Interviewer: What surface does this antibody Fv cover on its target, a STAS/SEC14 domain-containing protein from Chondromyces?

Designer: A patch of loops and neighbouring helices, with exposed backbone and charges of both signs. The structures and binding effects are all computed estimates that only experiments could confirm.

Interviewer: The target sequence is: MFLIKVDRIRALVLCTLWGRIELDEMRRFDTEFGDALTCLQGRNIRINADFRGLKPVAPQIAEILRRRQEHALDCGATKIAEVADSEVLSLQLTRIARESGADRITRRFPTDLAARVWLLDDQA

The starting binder is: VH: EVQLQQSGAELVRPGALVKLSCKASGFPLTVPAVHWVKQRPEQGLELIGWINPGNGETIYDPKFQDKASITADTSSNTAYLQLSSLTSEDTAVYYCARGKRRRPDYWGQGTTLTVSS VL: DIKMTQSPSSMSASLGESVTITCKASRDVNNNISWYQQKPWKSPKTLIYYATRFQDGVPSRFSGSGSGQDYSLTISSLESDDTATYYCLQSYEELMTFGSGTKLELK

Numbering runs sequentially along each chain, and binder residues are marked heavy or light. The first trial combines light R27H, Y50M and E94L. Light R27 hydrogen-bonds to the backbone of target D122, light Y50 rests against target L73 and I105, and light E94 engages target R43 and N44. Is the binder predicted to bind more or less avidly?

Designer: Far less avidly, it seems, with no reliable placement. Leucine cannot keep glutamate's salt bridge to R43, though any of the changes could be responsible.

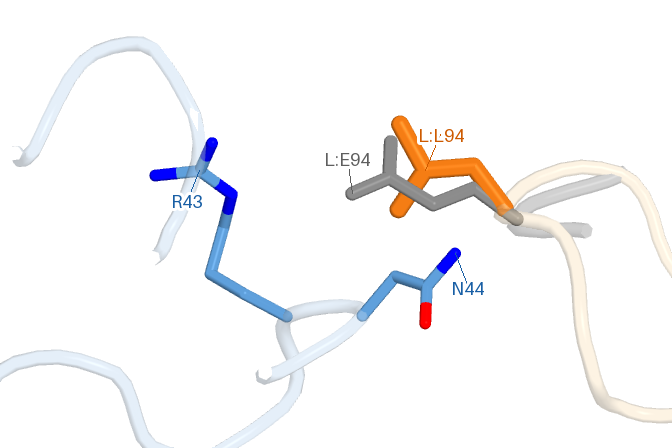
Light E94L is overlaid on the earlier structure near target R43 and N44, with the old side chain gray, the new orange and the target blue. The close-ups each come from a single predicted structure, whose polar contacts are dashed; a bond that most other predictions lack is treated as absent in the text.

Interviewer: Heavy W50 and R102 lie against target G42, while light N31 hydrogen-bonds to the backbone of target R104. Is predicted binding enhanced by heavy W50Y and R102Q with light N31D?

Designer: No, greatly diminished, and the arrangement becomes uncertain. Smaller side chains may cover G42 poorly, and aspartate lacks asparagine's hydrogen-bond donor.

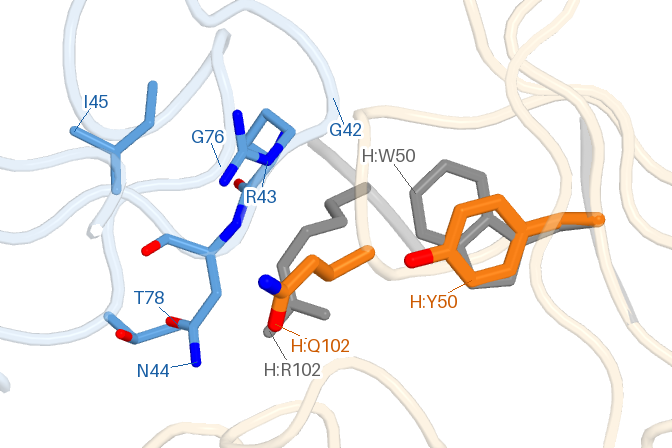
Heavy R102Q and W50Y are overlaid on the earlier structure around target G42, R43 and G76.

Interviewer: Would light R27Y alone, at that D122 backbone contact, be considered affinity-maturing in the predictions?

Designer: No, it sharply erodes predicted affinity, leaving no dependable complex. Arginine's reach or charge may suit this acidic tail.

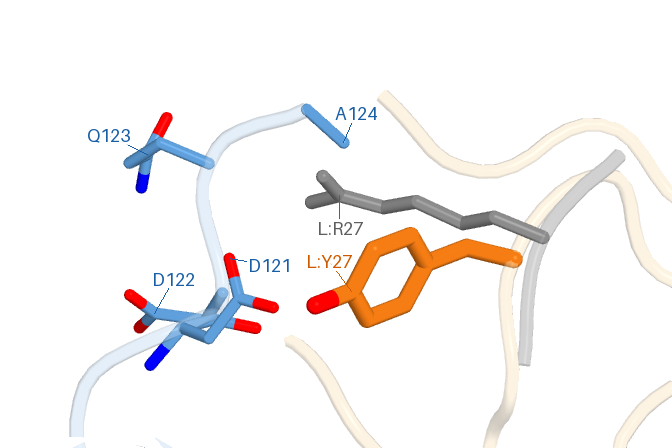
Light R27Y is overlaid on the earlier structure beside target D121 and D122.

Interviewer: Next come heavy P32Y, light N30K and light N31D. Heavy P32 has no stable contact, light N30 bonds to the backbone of target T78 and I105, and light N31 to that of R104. Is modelled binding more or less avid?

Designer: Less avid, with no trustworthy fit. Disturbing both asparagines' backbone bonds is a plausible cause.

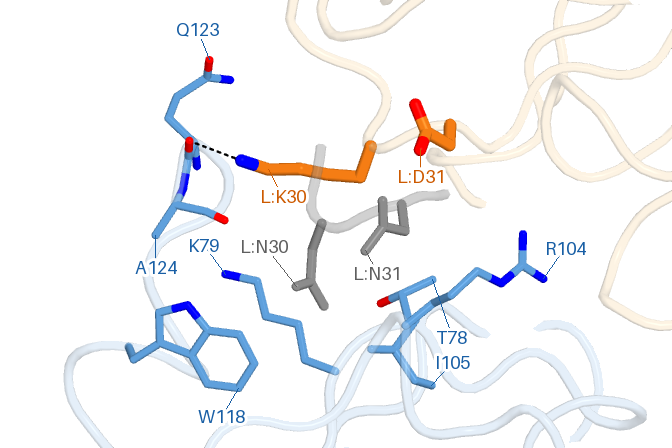
Light N30K and N31D are shown near target T78, R104 and I105.

Interviewer: Heavy G99, in CDR-H3, makes no lasting target contact. Does G99M enhance predicted binding?

Designer: Yes, greatly, and it becomes the running best. Methionine only grazes target D74, but the binder shifts. Heavy T30 and N52 gain hydrogen bonds to target Q41 and T38 respectively, and heavy W50 meets target R43. Light N30 loses its backbone bonds, and heavy R102 stops resting on G42. Replacing flexible glycine may reshape or steady the loop.

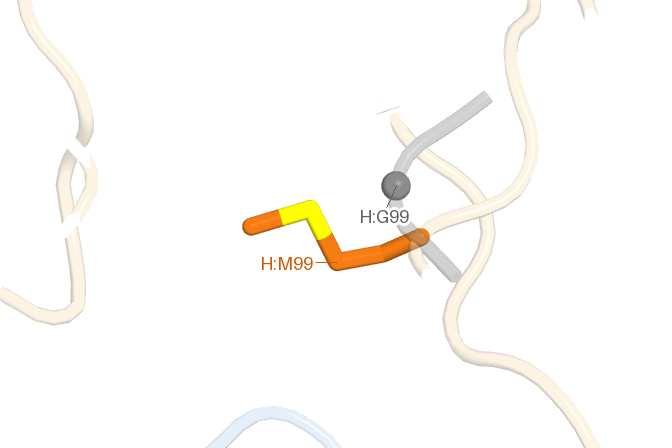
Heavy G99M is shown, with no target residue close enough to draw.

Interviewer: Now heavy V31 bonds through its backbone to target Q41, heavy R102 bonds to the backbone of target G42, R43 and G76, and light Y50 brushes target L73 and R104. Would heavy V31L and R102D with light Y50F mature predicted affinity?

Designer: No, they erode it severely, and the docking is unresolved. I suspect R102D, since aspartate cannot donate those bonds, but it isn't isolated.

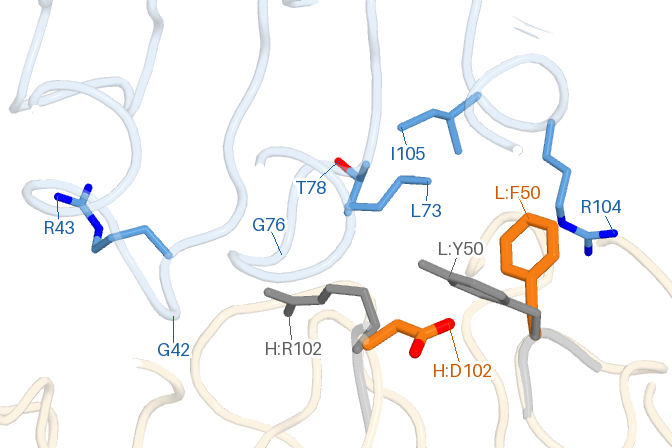
Heavy R102D and light Y50F are overlaid on the earlier structure near target G42, G76 and R104.

Interviewer: Heavy N52 bonds to target T38, C39 and Q41, light R53 sits near target R104, and light E94 pairs with target R43. After heavy N52Y with light R53K and E94D, is computed binding more or less avid?

Designer: Much less avid, without a convincing placement. Tyrosine may crowd asparagine's site, and aspartate may fall short of R43.

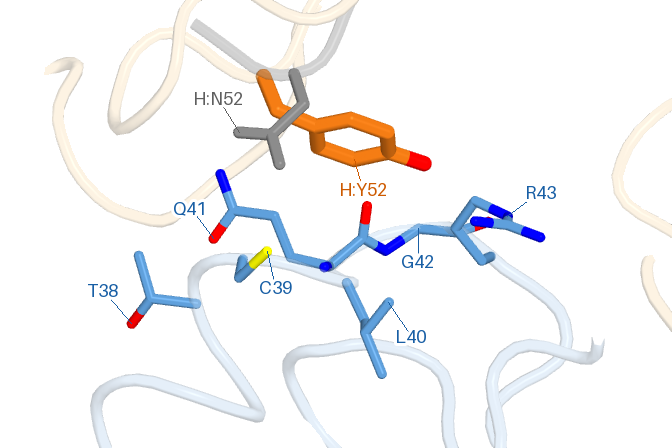
Heavy N52Y is shown beside target T38, C39 and Q41.

Interviewer: Is predicted binding enhanced by heavy V31K, R101Y and R102S? V31 and R102 have the contacts just described, while R101 lies against target L73 and salt-bridges to D74.

Designer: No, strongly diminished, and no clear complex emerges. Removing both arginines probably sacrifices the salt bridge and the backbone bonds together.

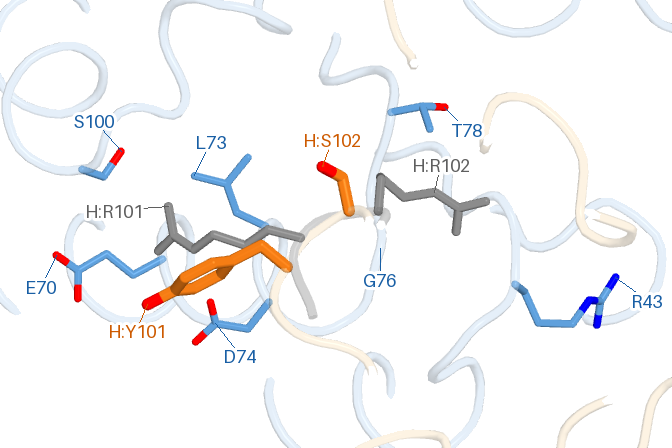
Heavy R101Y and R102S are overlaid on the earlier structure near target L73, D74 and G76.

Interviewer: Heavy T30 bonds through its backbone to target Q41. Would T30L count as affinity-maturing in the predictions?

Designer: No, it erodes predicted affinity. The bond survives, so the contacts don't explain the loss.

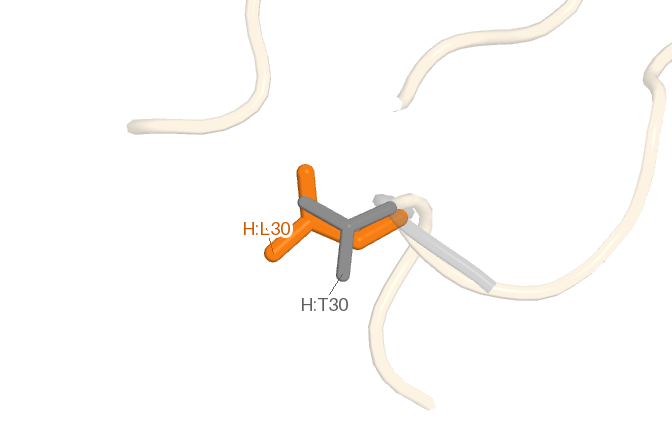
Heavy T30L is shown, with no target residue within drawing range.

Interviewer: Light N30 now only skims target T78 and K79. After N30R, is modelled binding more or less avid?

Designer: Less avid, it seems. Arginine presses against K79, and the neighbouring positive charges may outweigh the added contact.

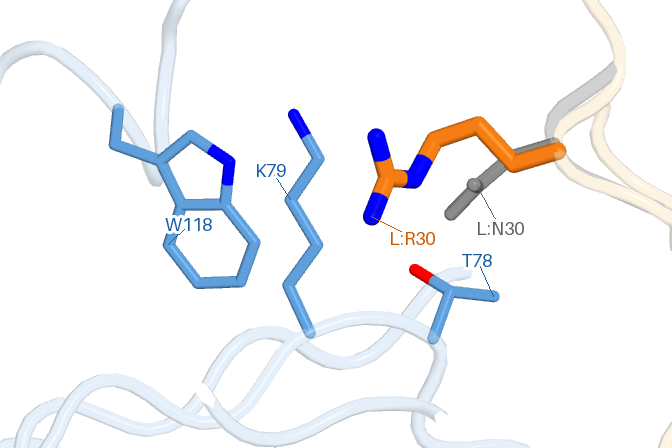
Light N30R is shown near target T78, K79 and W118.

Interviewer: Heavy K100 touches target D74, light Y50 brushes target L73 and R104, and light Y92 contacts target N44, T78 and D122. Do heavy K100H with light Y50R and Y92L enhance predicted binding?

Designer: No, they diminish it greatly, leaving the placement in doubt. Leucine lacks tyrosine's ring and hydroxyl, and the new arginine may repel R104.

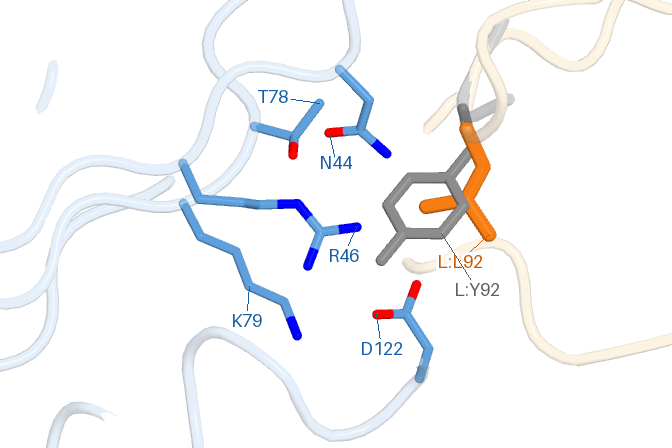
Light Y92L is overlaid on the earlier structure near target N44, T78 and D122.

Interviewer: Heavy V31 has its Q41 backbone bond, while light N32 and T52 lightly touch target T78 and R104 respectively. Would heavy V31K with light N32F and T52D mature predicted affinity?

Designer: Yes, and all are carried into the running best. Heavy K31 keeps the bond, light F32 settles against T78, and light D52 salt-bridges to R104. Light Y50 gains contacts with target R104 and I105, while heavy K100 leaves D74. Fuller packing and complementary charge probably help, though their shares are unknown.

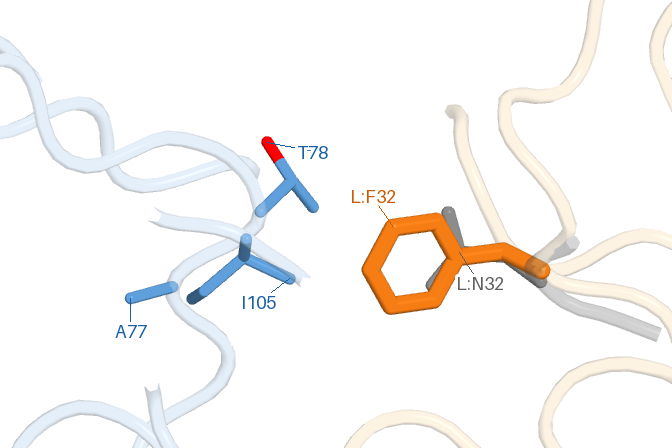
Light N32F is shown beside target A77, T78 and I105.

Interviewer: Heavy N52 bonds to target T38 and Q41, heavy R101 pairs with target D74, and light R53 lies against target R104. After heavy N52G and R101L with light R53I, is computed binding more or less avid?

Designer: Far less avid, with no credible arrangement. Losing asparagine's hydrogen bonds and the D74 salt bridge could each contribute.

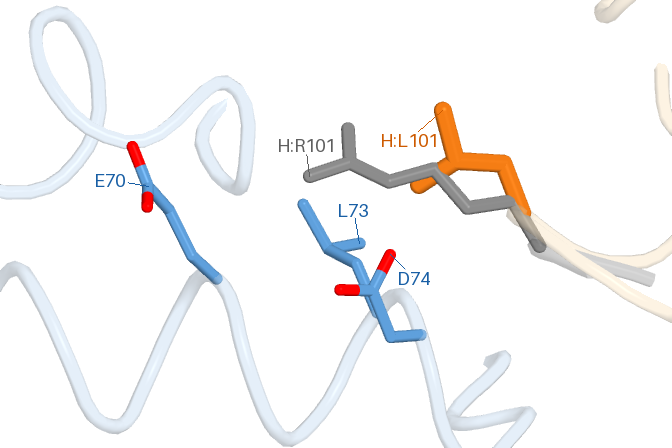
Heavy R101L is shown near target E70, L73 and D74.

Interviewer: Heavy G54 has no regular contact, light N30 grazes target K79, and light R53 adjoins target R104. Is predicted binding enhanced by heavy G54Y with light N30R and R53K?

Designer: Yes, enhanced, making this the running best. Heavy Y54 hydrogen-bonds to target D35 and covers T38 and C39. Light R30 and K53 both face positive charges, and the bonds from heavy K31 to target Q41 and light Y92 to target R46 disappear. Since N30R alone was unfavorable earlier, tyrosine is the likeliest contributor, but that is an inference.

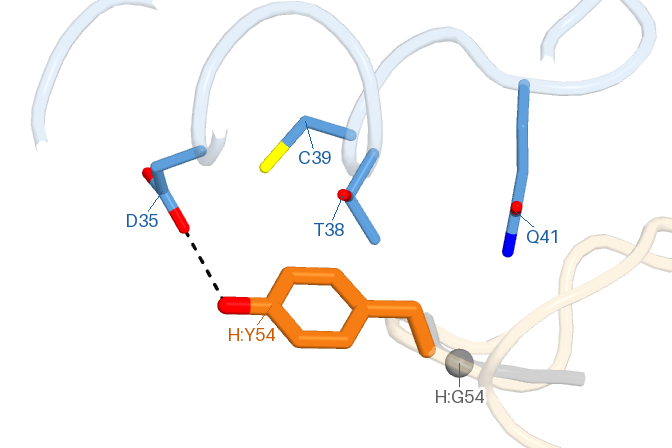
Heavy G54Y is shown beside target D35, T38 and C39.

Interviewer: Heavy P32 now just reaches target Q41. Would P32Y be considered affinity-maturing in the predictions?

Designer: No, predicted affinity stays about flat, so it isn't kept. The new bond to Q41 uses the binder's backbone, and the ring apparently adds little.

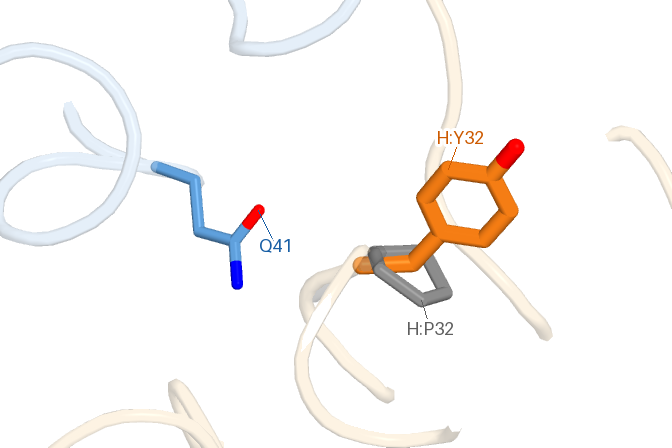
Heavy P32Y is shown next to target Q41.

Interviewer: Which design is best overall?

Designer: The one carrying heavy V31K, G54Y and G99M with light N30R, N32F, T52D and R53K. It is predicted to bind far better than the start, with a confidently modelled interface.

Its sequence is: VH: EVQLQQSGAELVRPGALVKLSCKASGFPLTKPAVHWVKQRPEQGLELIGWINPYNGETIYDPKFQDKASITADTSSNTAYLQLSSLTSEDTAVYYCARMKRRRPDYWGQGTTLTVSS VL: DIKMTQSPSSMSASLGESVTITCKASRDVRNFISWYQQKPWKSPKTLIYYADKFQDGVPSRFSGSGSGQDYSLTISSLESDDTATYYCLQSYEELMTFGSGTKLELK

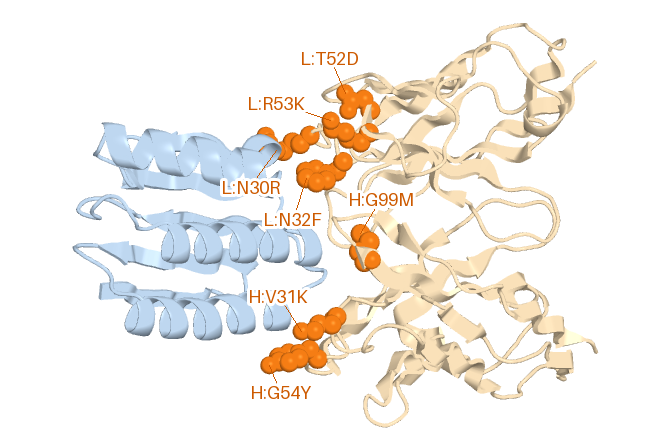
The final complex shows the target in pale blue, the binder in pale orange and the changed side chains as orange spheres.

Interviewer: What does this target want from a binder?

Designer: The predictions favor hydrogen-bond donors facing its exposed backbone, namely heavy N52 at target T38 and C39, and heavy R102 at target R43 and G76. They favor opposite charges: heavy R101 for target D74, light E94 and heavy E57 for target R43, and light D52 for target R104. Aromatics at heavy 50 and 54 and light 32, 50 and 92 supply packing, while methionine at heavy 99 seems to help indirectly.

They argue against tyrosine at light 27, leucine at heavy 30, and adding positive charge beside target K79 as a lone change. Replacing heavy N52, R101, R102 or light E94 also looks risky, though that evidence comes entirely from combined changes.